# Designing a minibinder for a DnaJ domain protein

The target is a heat shock protein DnaJ domain protein from Desulfohalobiaceae. Its site spans several helices and neighbouring loops.

Target sequence: MLADTTYIQLAAEVLGVEPTASPRQIQYGYYRMMHHHHPDKHRGDARATRFAALINEAKNVLLGEEAHPSLLKDRELIAALLQRPVAAEDVLSYEAWLRSRFYDMEQCSIWPC

The starting binder has 68 residues in three helices: STERERELRRRLRERAREVIRNAPGKTKIEIIHEIFEVFEEFAEKAESEAEEALIDEVFSEFAKKIMN

Predicted structure:
Amino acid sequence: MLADTTYIQLAAEVLGVEPTASPRQIQYGYYRMMHHHHPDKHRGDARATRFAALINEAKNVLLGEEAHPSLLKDRELIAALLQRPVAAEDVLSYEAWLRSRFYDMEQCSIWPC
Amino acid sequence: STERERELRRRLRERAREVIRNAPGKTKIEIIHEIFEVFEEFAEKAESEAEEALIDEVFSEFAKKIMN
Repeated sequence: MLADTTYIQLAAEVLGVEPTASPRQIQYGYYRMMHHHHPDKHRGDARATRFAALINEAKNVLLGEEAHPSLLKDRELIAALLQRPVAAEDVLSYEAWLRSRFYDMEQCSIWPC
Repeated sequence: STERERELRRRLRERAREVIRNAPGKTKIEIIHEIFEVFEEFAEKAESEAEEALIDEVFSEFAKKIMN
């Protein structure tokens, strides 16, 4: 169920990881790229949805979950993604965000300050 | 063994929560990066593929929650 070696190498370039990256390194690269290129952060860019789909396909190829990639065949799309400026990062509204994401993370009632 | 894996999961979750608690003023990516670095320390000590898979599973759980 593995994709061609060429697509494994291209997927690694998309995520900014080594072709031999561990699943954790692949996941980290995926979340980093999705954070910077998410369509919500690039309104007005007609290709934003395709870039997000490409990043997701690259992750699935590297994890062995996609053997027949389609977007990784589009070398112009890959080049455009890698040349794209990253979105600005915002510091979160920490306490509300933490409660909404991690309310039941452990069984104790202590909420981090 | 199952007992060893249960303790590993508990410690991974404990350390990830510690990173999150000490992260006021950080971005989502900074928090995920710190958790990744901590989990790499556990991976260096892992004794089986099952333990490495568990580390991957817990990392994905936290990264997904942080990003979504």

All structures and binding outcomes here are computed, and none has been tested experimentally. Each design makes replacements in the current lead, the best binder so far.

## The central helix and its neighbours

Problem: What verdict would you give phenylalanine 36 to asparagine, glutamate 41 to methionine and glutamate 47 to lysine?

Solution: Unfavourable; predicted binding goes down, and no reliable complex emerges. Of the three, only Phe36, on helix 2, steadily touches the target in the lead, at Arg24 and Gln25. Losing its ring is a plausible cause, though not an isolated one.

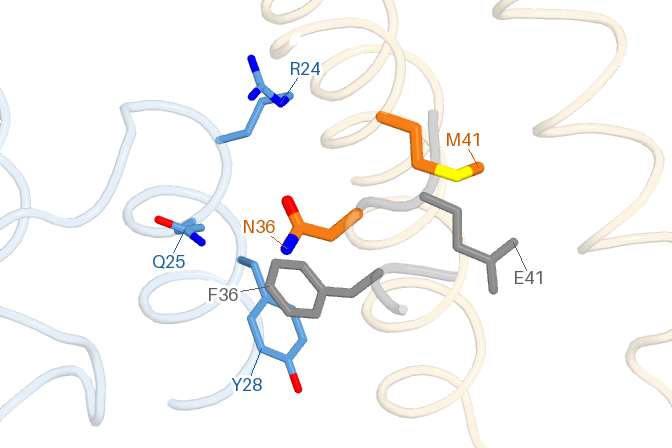
Phenylalanine 36 to asparagine and glutamate 41 to methionine, with old side chains gray, new ones orange, and target Arg24, Gln25 and Tyr28 blue. The close-ups each come from a single predicted structure, whose polar contacts are dashed; the text goes by what most predictions agree on, which may be fewer bonds.

Problem: Do alanine 23 to serine, phenylalanine 36 to asparagine and isoleucine 55 to valine leave binding better or worse?

Solution: Far worse, by prediction, with the binder's placement uncertain. Besides removing Phe36, this design alters loop residue Ala23, which meets target Tyr94, and helix 3's Ile55, which meets target Arg24. The nonpolar losses may add up.

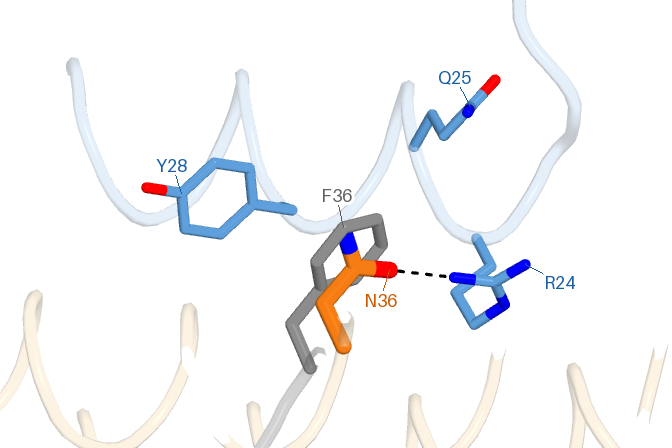
Phenylalanine 36 to asparagine beside target Arg24, Gln25 and Tyr28.

Problem: Describe the change in predicted affinity from arginine 17 to tyrosine, aspartate 56 to valine and alanine 63 to phenylalanine.

Solution: It falls steeply, leaving no dependable pose. In the lead, helix 1's Arg17 grazes target Met105, while helix 3's Asp56 and Ala63 meet target Arg24 and Tyr31. Valine cannot keep aspartate's salt bridge, and phenylalanine may crowd the tyrosine.

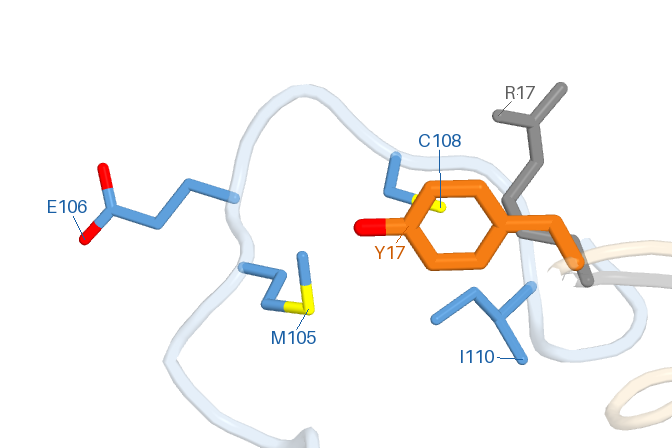
Arginine 17 to tyrosine near target Met105, Glu106 and Ile110.

## The first loop and nearby packing

Problem: What consequence do proline 24 to leucine, phenylalanine 59 to leucine and phenylalanine 62 to tryptophan have?

Solution: Predicted binding becomes much stronger, making this the current lead. The binder shifts, and its loop position 24 trades target Tyr94 for Glu95 and Trp111. On helix 3, Leu59 keeps target Arg24 but leaves Tyr28, while the binder's Trp62 reaches target Phe102, where phenylalanine had no steady partner. New aromatic packing may help, but no single replacement can take the credit.

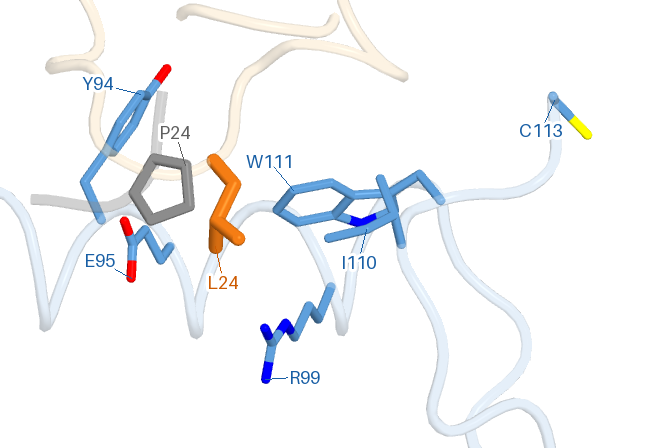
Proline 24 to leucine with target Tyr94, Glu95 and Trp111.

Problem: Is threonine 27 to aspartate beneficial, detrimental or neutral?

Solution: Strongly detrimental to predicted binding. The binder's loop residue Thr27 rests against target Glu89, whereas aspartate only brushes target Val91. Repulsion between the two carboxylates is a likely reason.

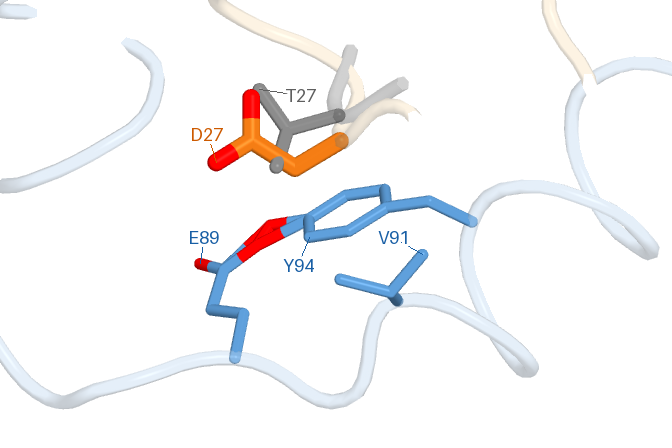
Threonine 27 to aspartate near target Glu89, Val91 and Tyr94.

Problem: What is your verdict on isoleucine 32 to leucine?

Solution: Favourable; predicted binding goes up, and this becomes the current lead. On helix 2, Ile32 hardly reaches target Tyr28, but leucine nestles against both Tyr28 and Tyr31. Branching farther from the backbone probably fits these rings better. Binder Arg13 also gains a hydrogen bond to the backbone of target Cys113.

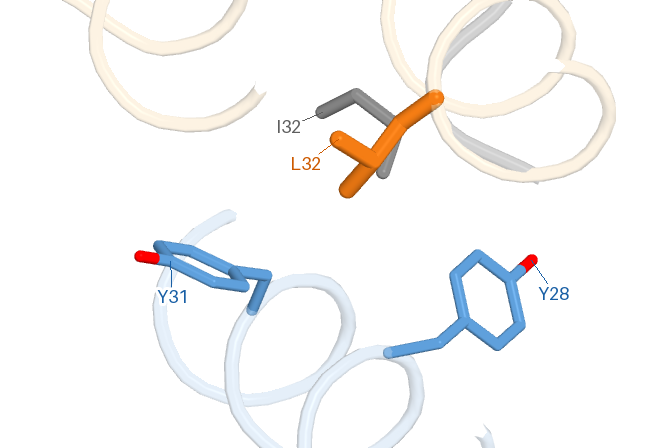
Isoleucine 32 to leucine beside target Tyr28 and Tyr31.

## The target's tail and helical face

Problem: Is binding better or worse with arginine 13 to serine, histidine 33 to phenylalanine and aspartate 56 to asparagine?

Solution: Worse, as modelled. On helix 1, Ser13 loses target Cys113; on helix 2, Phe33 retains target Tyr28. Binder Asn56 offers target Arg24 a hydrogen bond in place of a salt bridge, and that lost charge attraction may explain the decline.

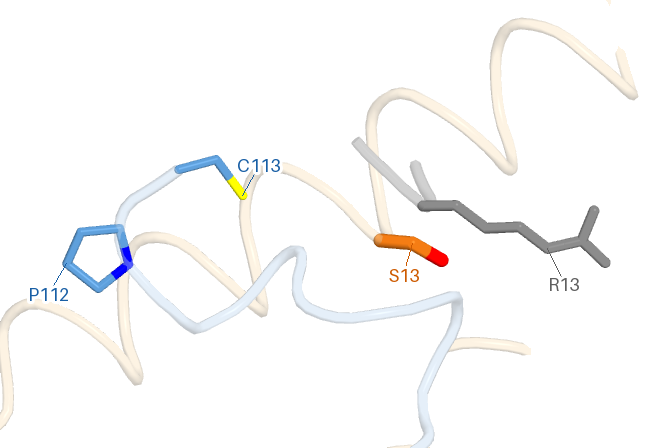
Arginine 13 to serine near target Pro112 and Cys113.

Problem: How does predicted affinity respond to phenylalanine 39 to methionine?

Solution: It falls sharply. Both side chains at this helix 2 position merely skim target Arg24, so direct contacts do not explain it. Contacts rearrange elsewhere, suggesting that the ring may support the binder's own shape.

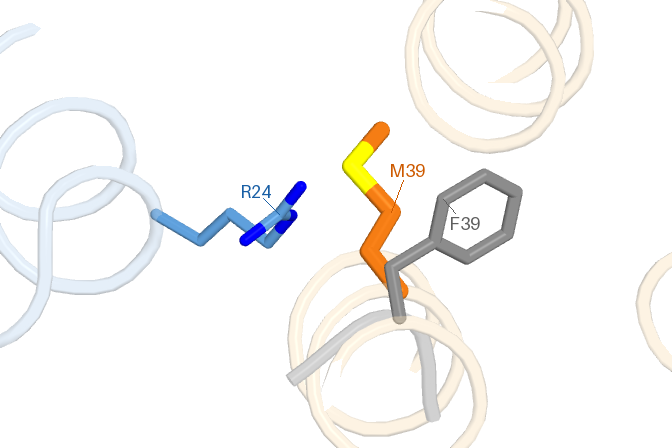
Phenylalanine 39 to methionine near target Arg24.

Problem: What does arginine 13 to proline do to binding?

Solution: Little; predicted binding is about unchanged, and the lead stays. The hydrogen bond and packing with target Cys113 disappear, so they seem dispensable. Even proline's tendency to disturb helices carries no evident cost here.

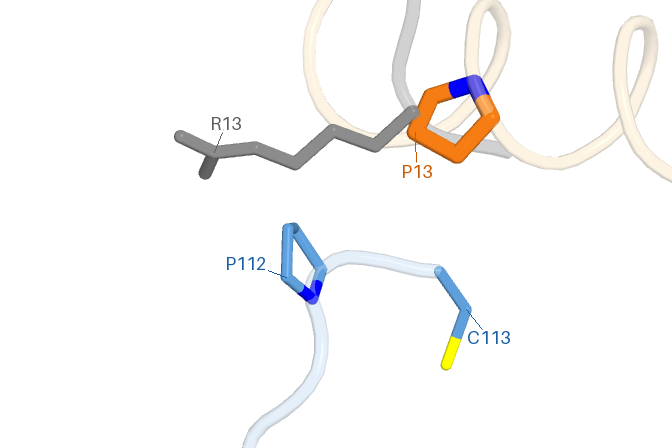
Arginine 13 to proline near target Pro112 and Cys113.

Problem: Would you label arginine 17 to aspartate, threonine 27 to isoleucine and leucine 59 to lysine beneficial, detrimental or neutral?

Solution: Severely detrimental in the prediction, with no trustworthy pose. The lead's Arg17 hydrogen-bonds to the backbone of target Met105, its Thr27 meets target Glu89, and its Leu59 lies against target Arg24. Aspartate cannot donate that bond, and lysine may repel the target's arginine, but their effects cannot be separated.

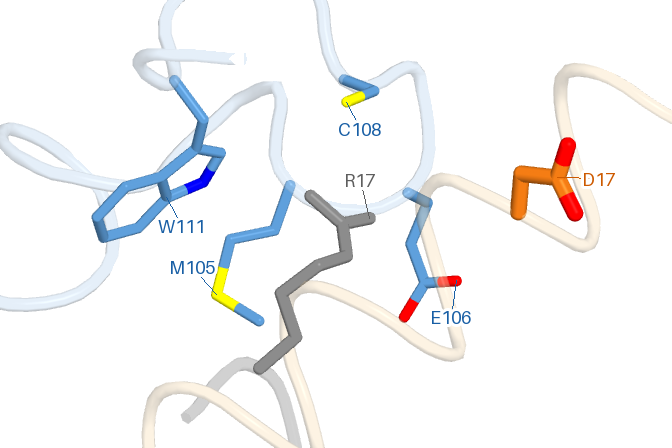
Arginine 17 to aspartate, overlaid on the earlier design's pose, near target Met105, Glu106 and Trp111.

Problem: How would you judge arginine 13 to glutamate?

Solution: Neutral; predicted binding is flat, and the lead keeps arginine. Contact with target Cys113 vanishes again. Tolerance of both proline and reversed charge suggests that the earlier Ser13 design suffers from its other replacements.

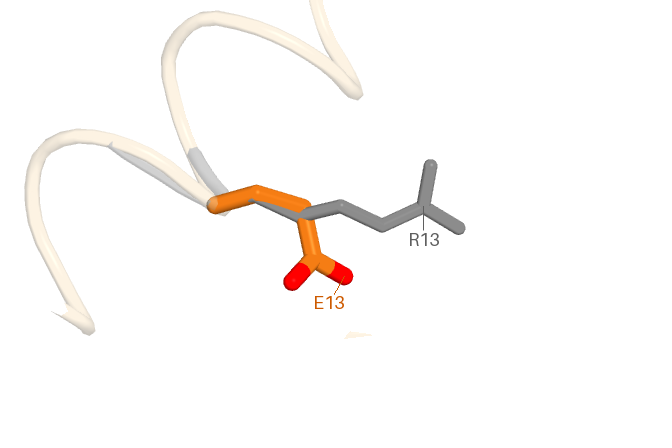
Arginine 13 to glutamate, with the old binder overlaid on the new pose and no target residue close enough to draw.

## The start of helix 2

Problem: How does a design with isoleucine 20 to valine, isoleucine 31 to valine and leucine 32 to glutamate compare with the current lead?

Solution: It is predicted to bind much more weakly, and the binder cannot be placed reliably. The valines shorten side chains that meet target Met105 and Trp111 (binder Ile20) and target Tyr94 (binder Ile31). Glutamate would put a charge against target Tyr28 and Tyr31, where shedding its water is probably costly.

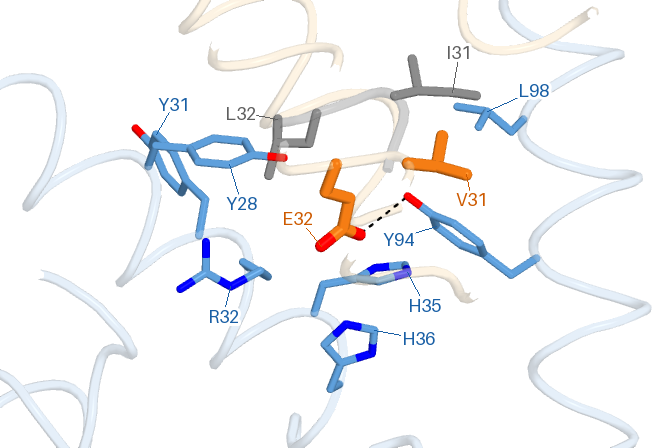
Leucine 32 to glutamate and isoleucine 31 to valine with target Tyr28, Tyr31 and Tyr94.

Problem: Describe predicted affinity after isoleucine 29 to alanine.

Solution: It drops greatly, and the bound arrangement becomes uncertain. Binder Ile29 spans target Tyr28, Arg32 and His35, a surface that alanine's methyl group probably cannot cover. Made alone, this replacement points directly to the position's importance.

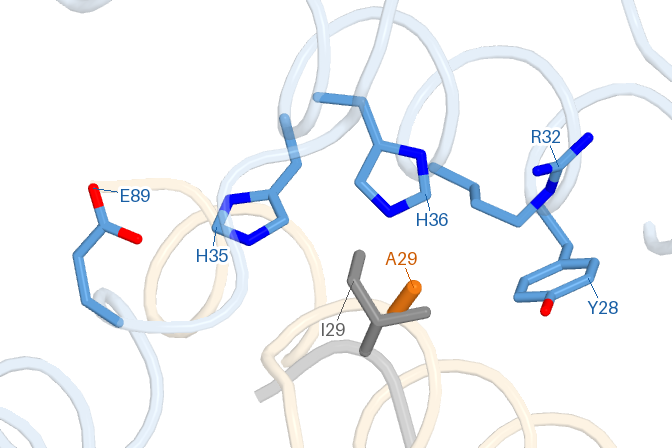
Isoleucine 29 to alanine beside target Tyr28, Arg32 and His35.

## Around target Trp111

Problem: What follows for binding from phenylalanine 39 to leucine, lysine 65 to leucine and asparagine 68 to tyrosine?

Solution: Predicted binding becomes far weaker. The binder shifts: its position 65, on helix 3, leaves target Trp111 for Tyr103 and Ile110, and its previously unengaged last residue grazes target Met34. Binder Leu39 has no steady target partner. Losing the Phe39 ring may again matter, although this design does not isolate it.

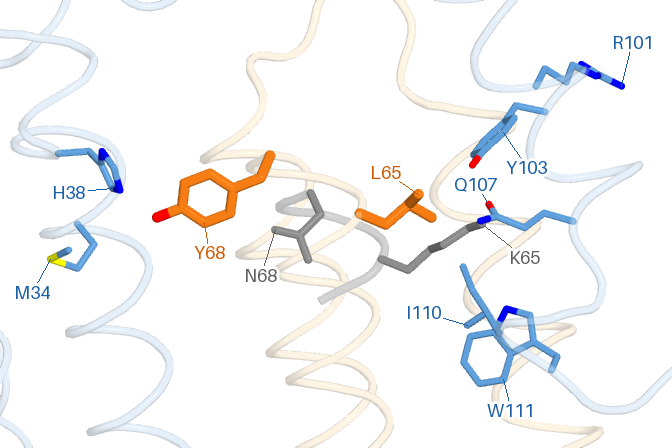
Lysine 65 to leucine and asparagine 68 to tyrosine with target Met34, Tyr103, Ile110 and Trp111.

Problem: Choose a label for lysine 65 to arginine: beneficial, detrimental or neutral?

Solution: Neutral for predicted binding, so the lead stands. Arginine keeps target Trp111 and adds Phe102. Both side chains are long and positive, which may suit these aromatic surroundings equally.

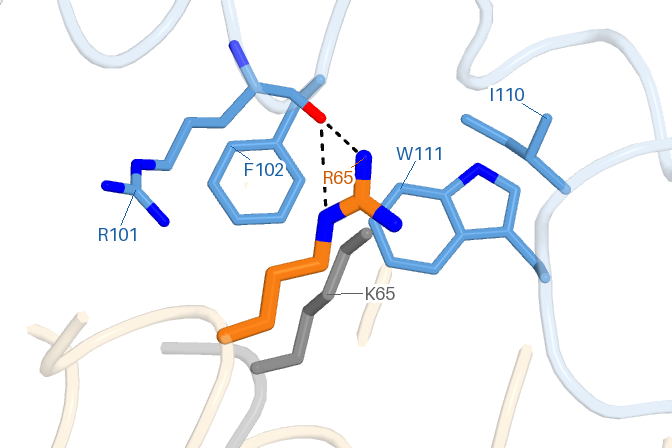
Lysine 65 to arginine near target Phe102 and Trp111.

Problem: What verdict fits arginine 21 to leucine?

Solution: Neutral; predicted binding stays level, and the replacement is not kept. Helix 1's Arg21 only brushes target Met105, while leucine settles against target Trp111. Lost contacts with target Cys113 and Glu95 may offset that gain.

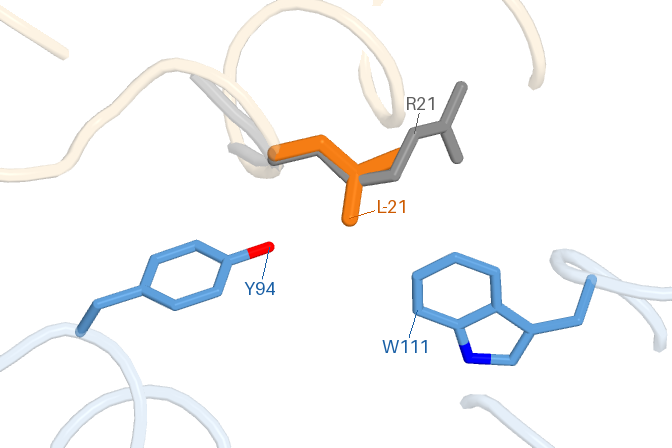
Arginine 21 to leucine, with the old binder overlaid on the new pose, near target Tyr94 and Trp111.

## The whole interface

The best design, predicted to bind far better than the start, carries proline 24 to leucine, isoleucine 32 to leucine, phenylalanine 59 to leucine and phenylalanine 62 to tryptophan.

Final sequence: STERERELRRRLRERAREVIRNALGKTKIEILHEIFEVFEEFAEKAESEAEEALIDEVLSEWAKKIMN

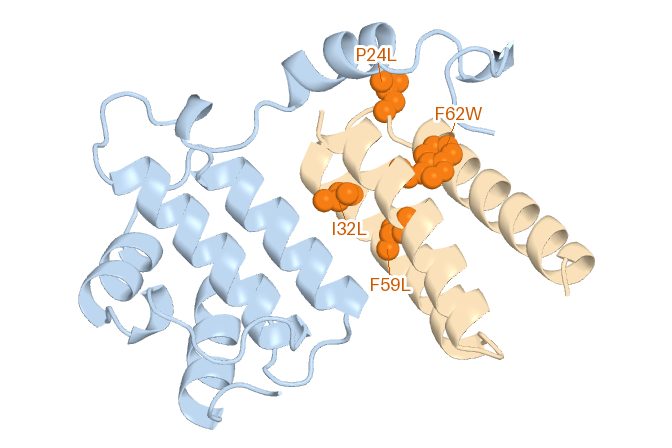
The final complex, with the target pale blue, the binder pale orange and side chains differing from the start as orange spheres.

The predictions favour substantial nonpolar side chains at binder positions 29, 32 and 36, covering the target surface around Tyr28 and Tyr31, with leucine preferred to isoleucine at 32. The favoured binder surrounds target Arg24 with its acidic Glu40, Glu52 and Asp56. Its Leu24, Leu59 and Trp62, supported as a set, lie against target Glu95, Arg24 and Trp111 respectively.

Binder positions 13, 21 and 65 tolerate the single replacements tried. The predictions favour keeping binder Phe39 despite its scant target contact, and avoiding aspartate at 27 or alanine at 29. Less directly, the combined replacements argue against a charge at binder position 32 or 59, or losing the acid at 56.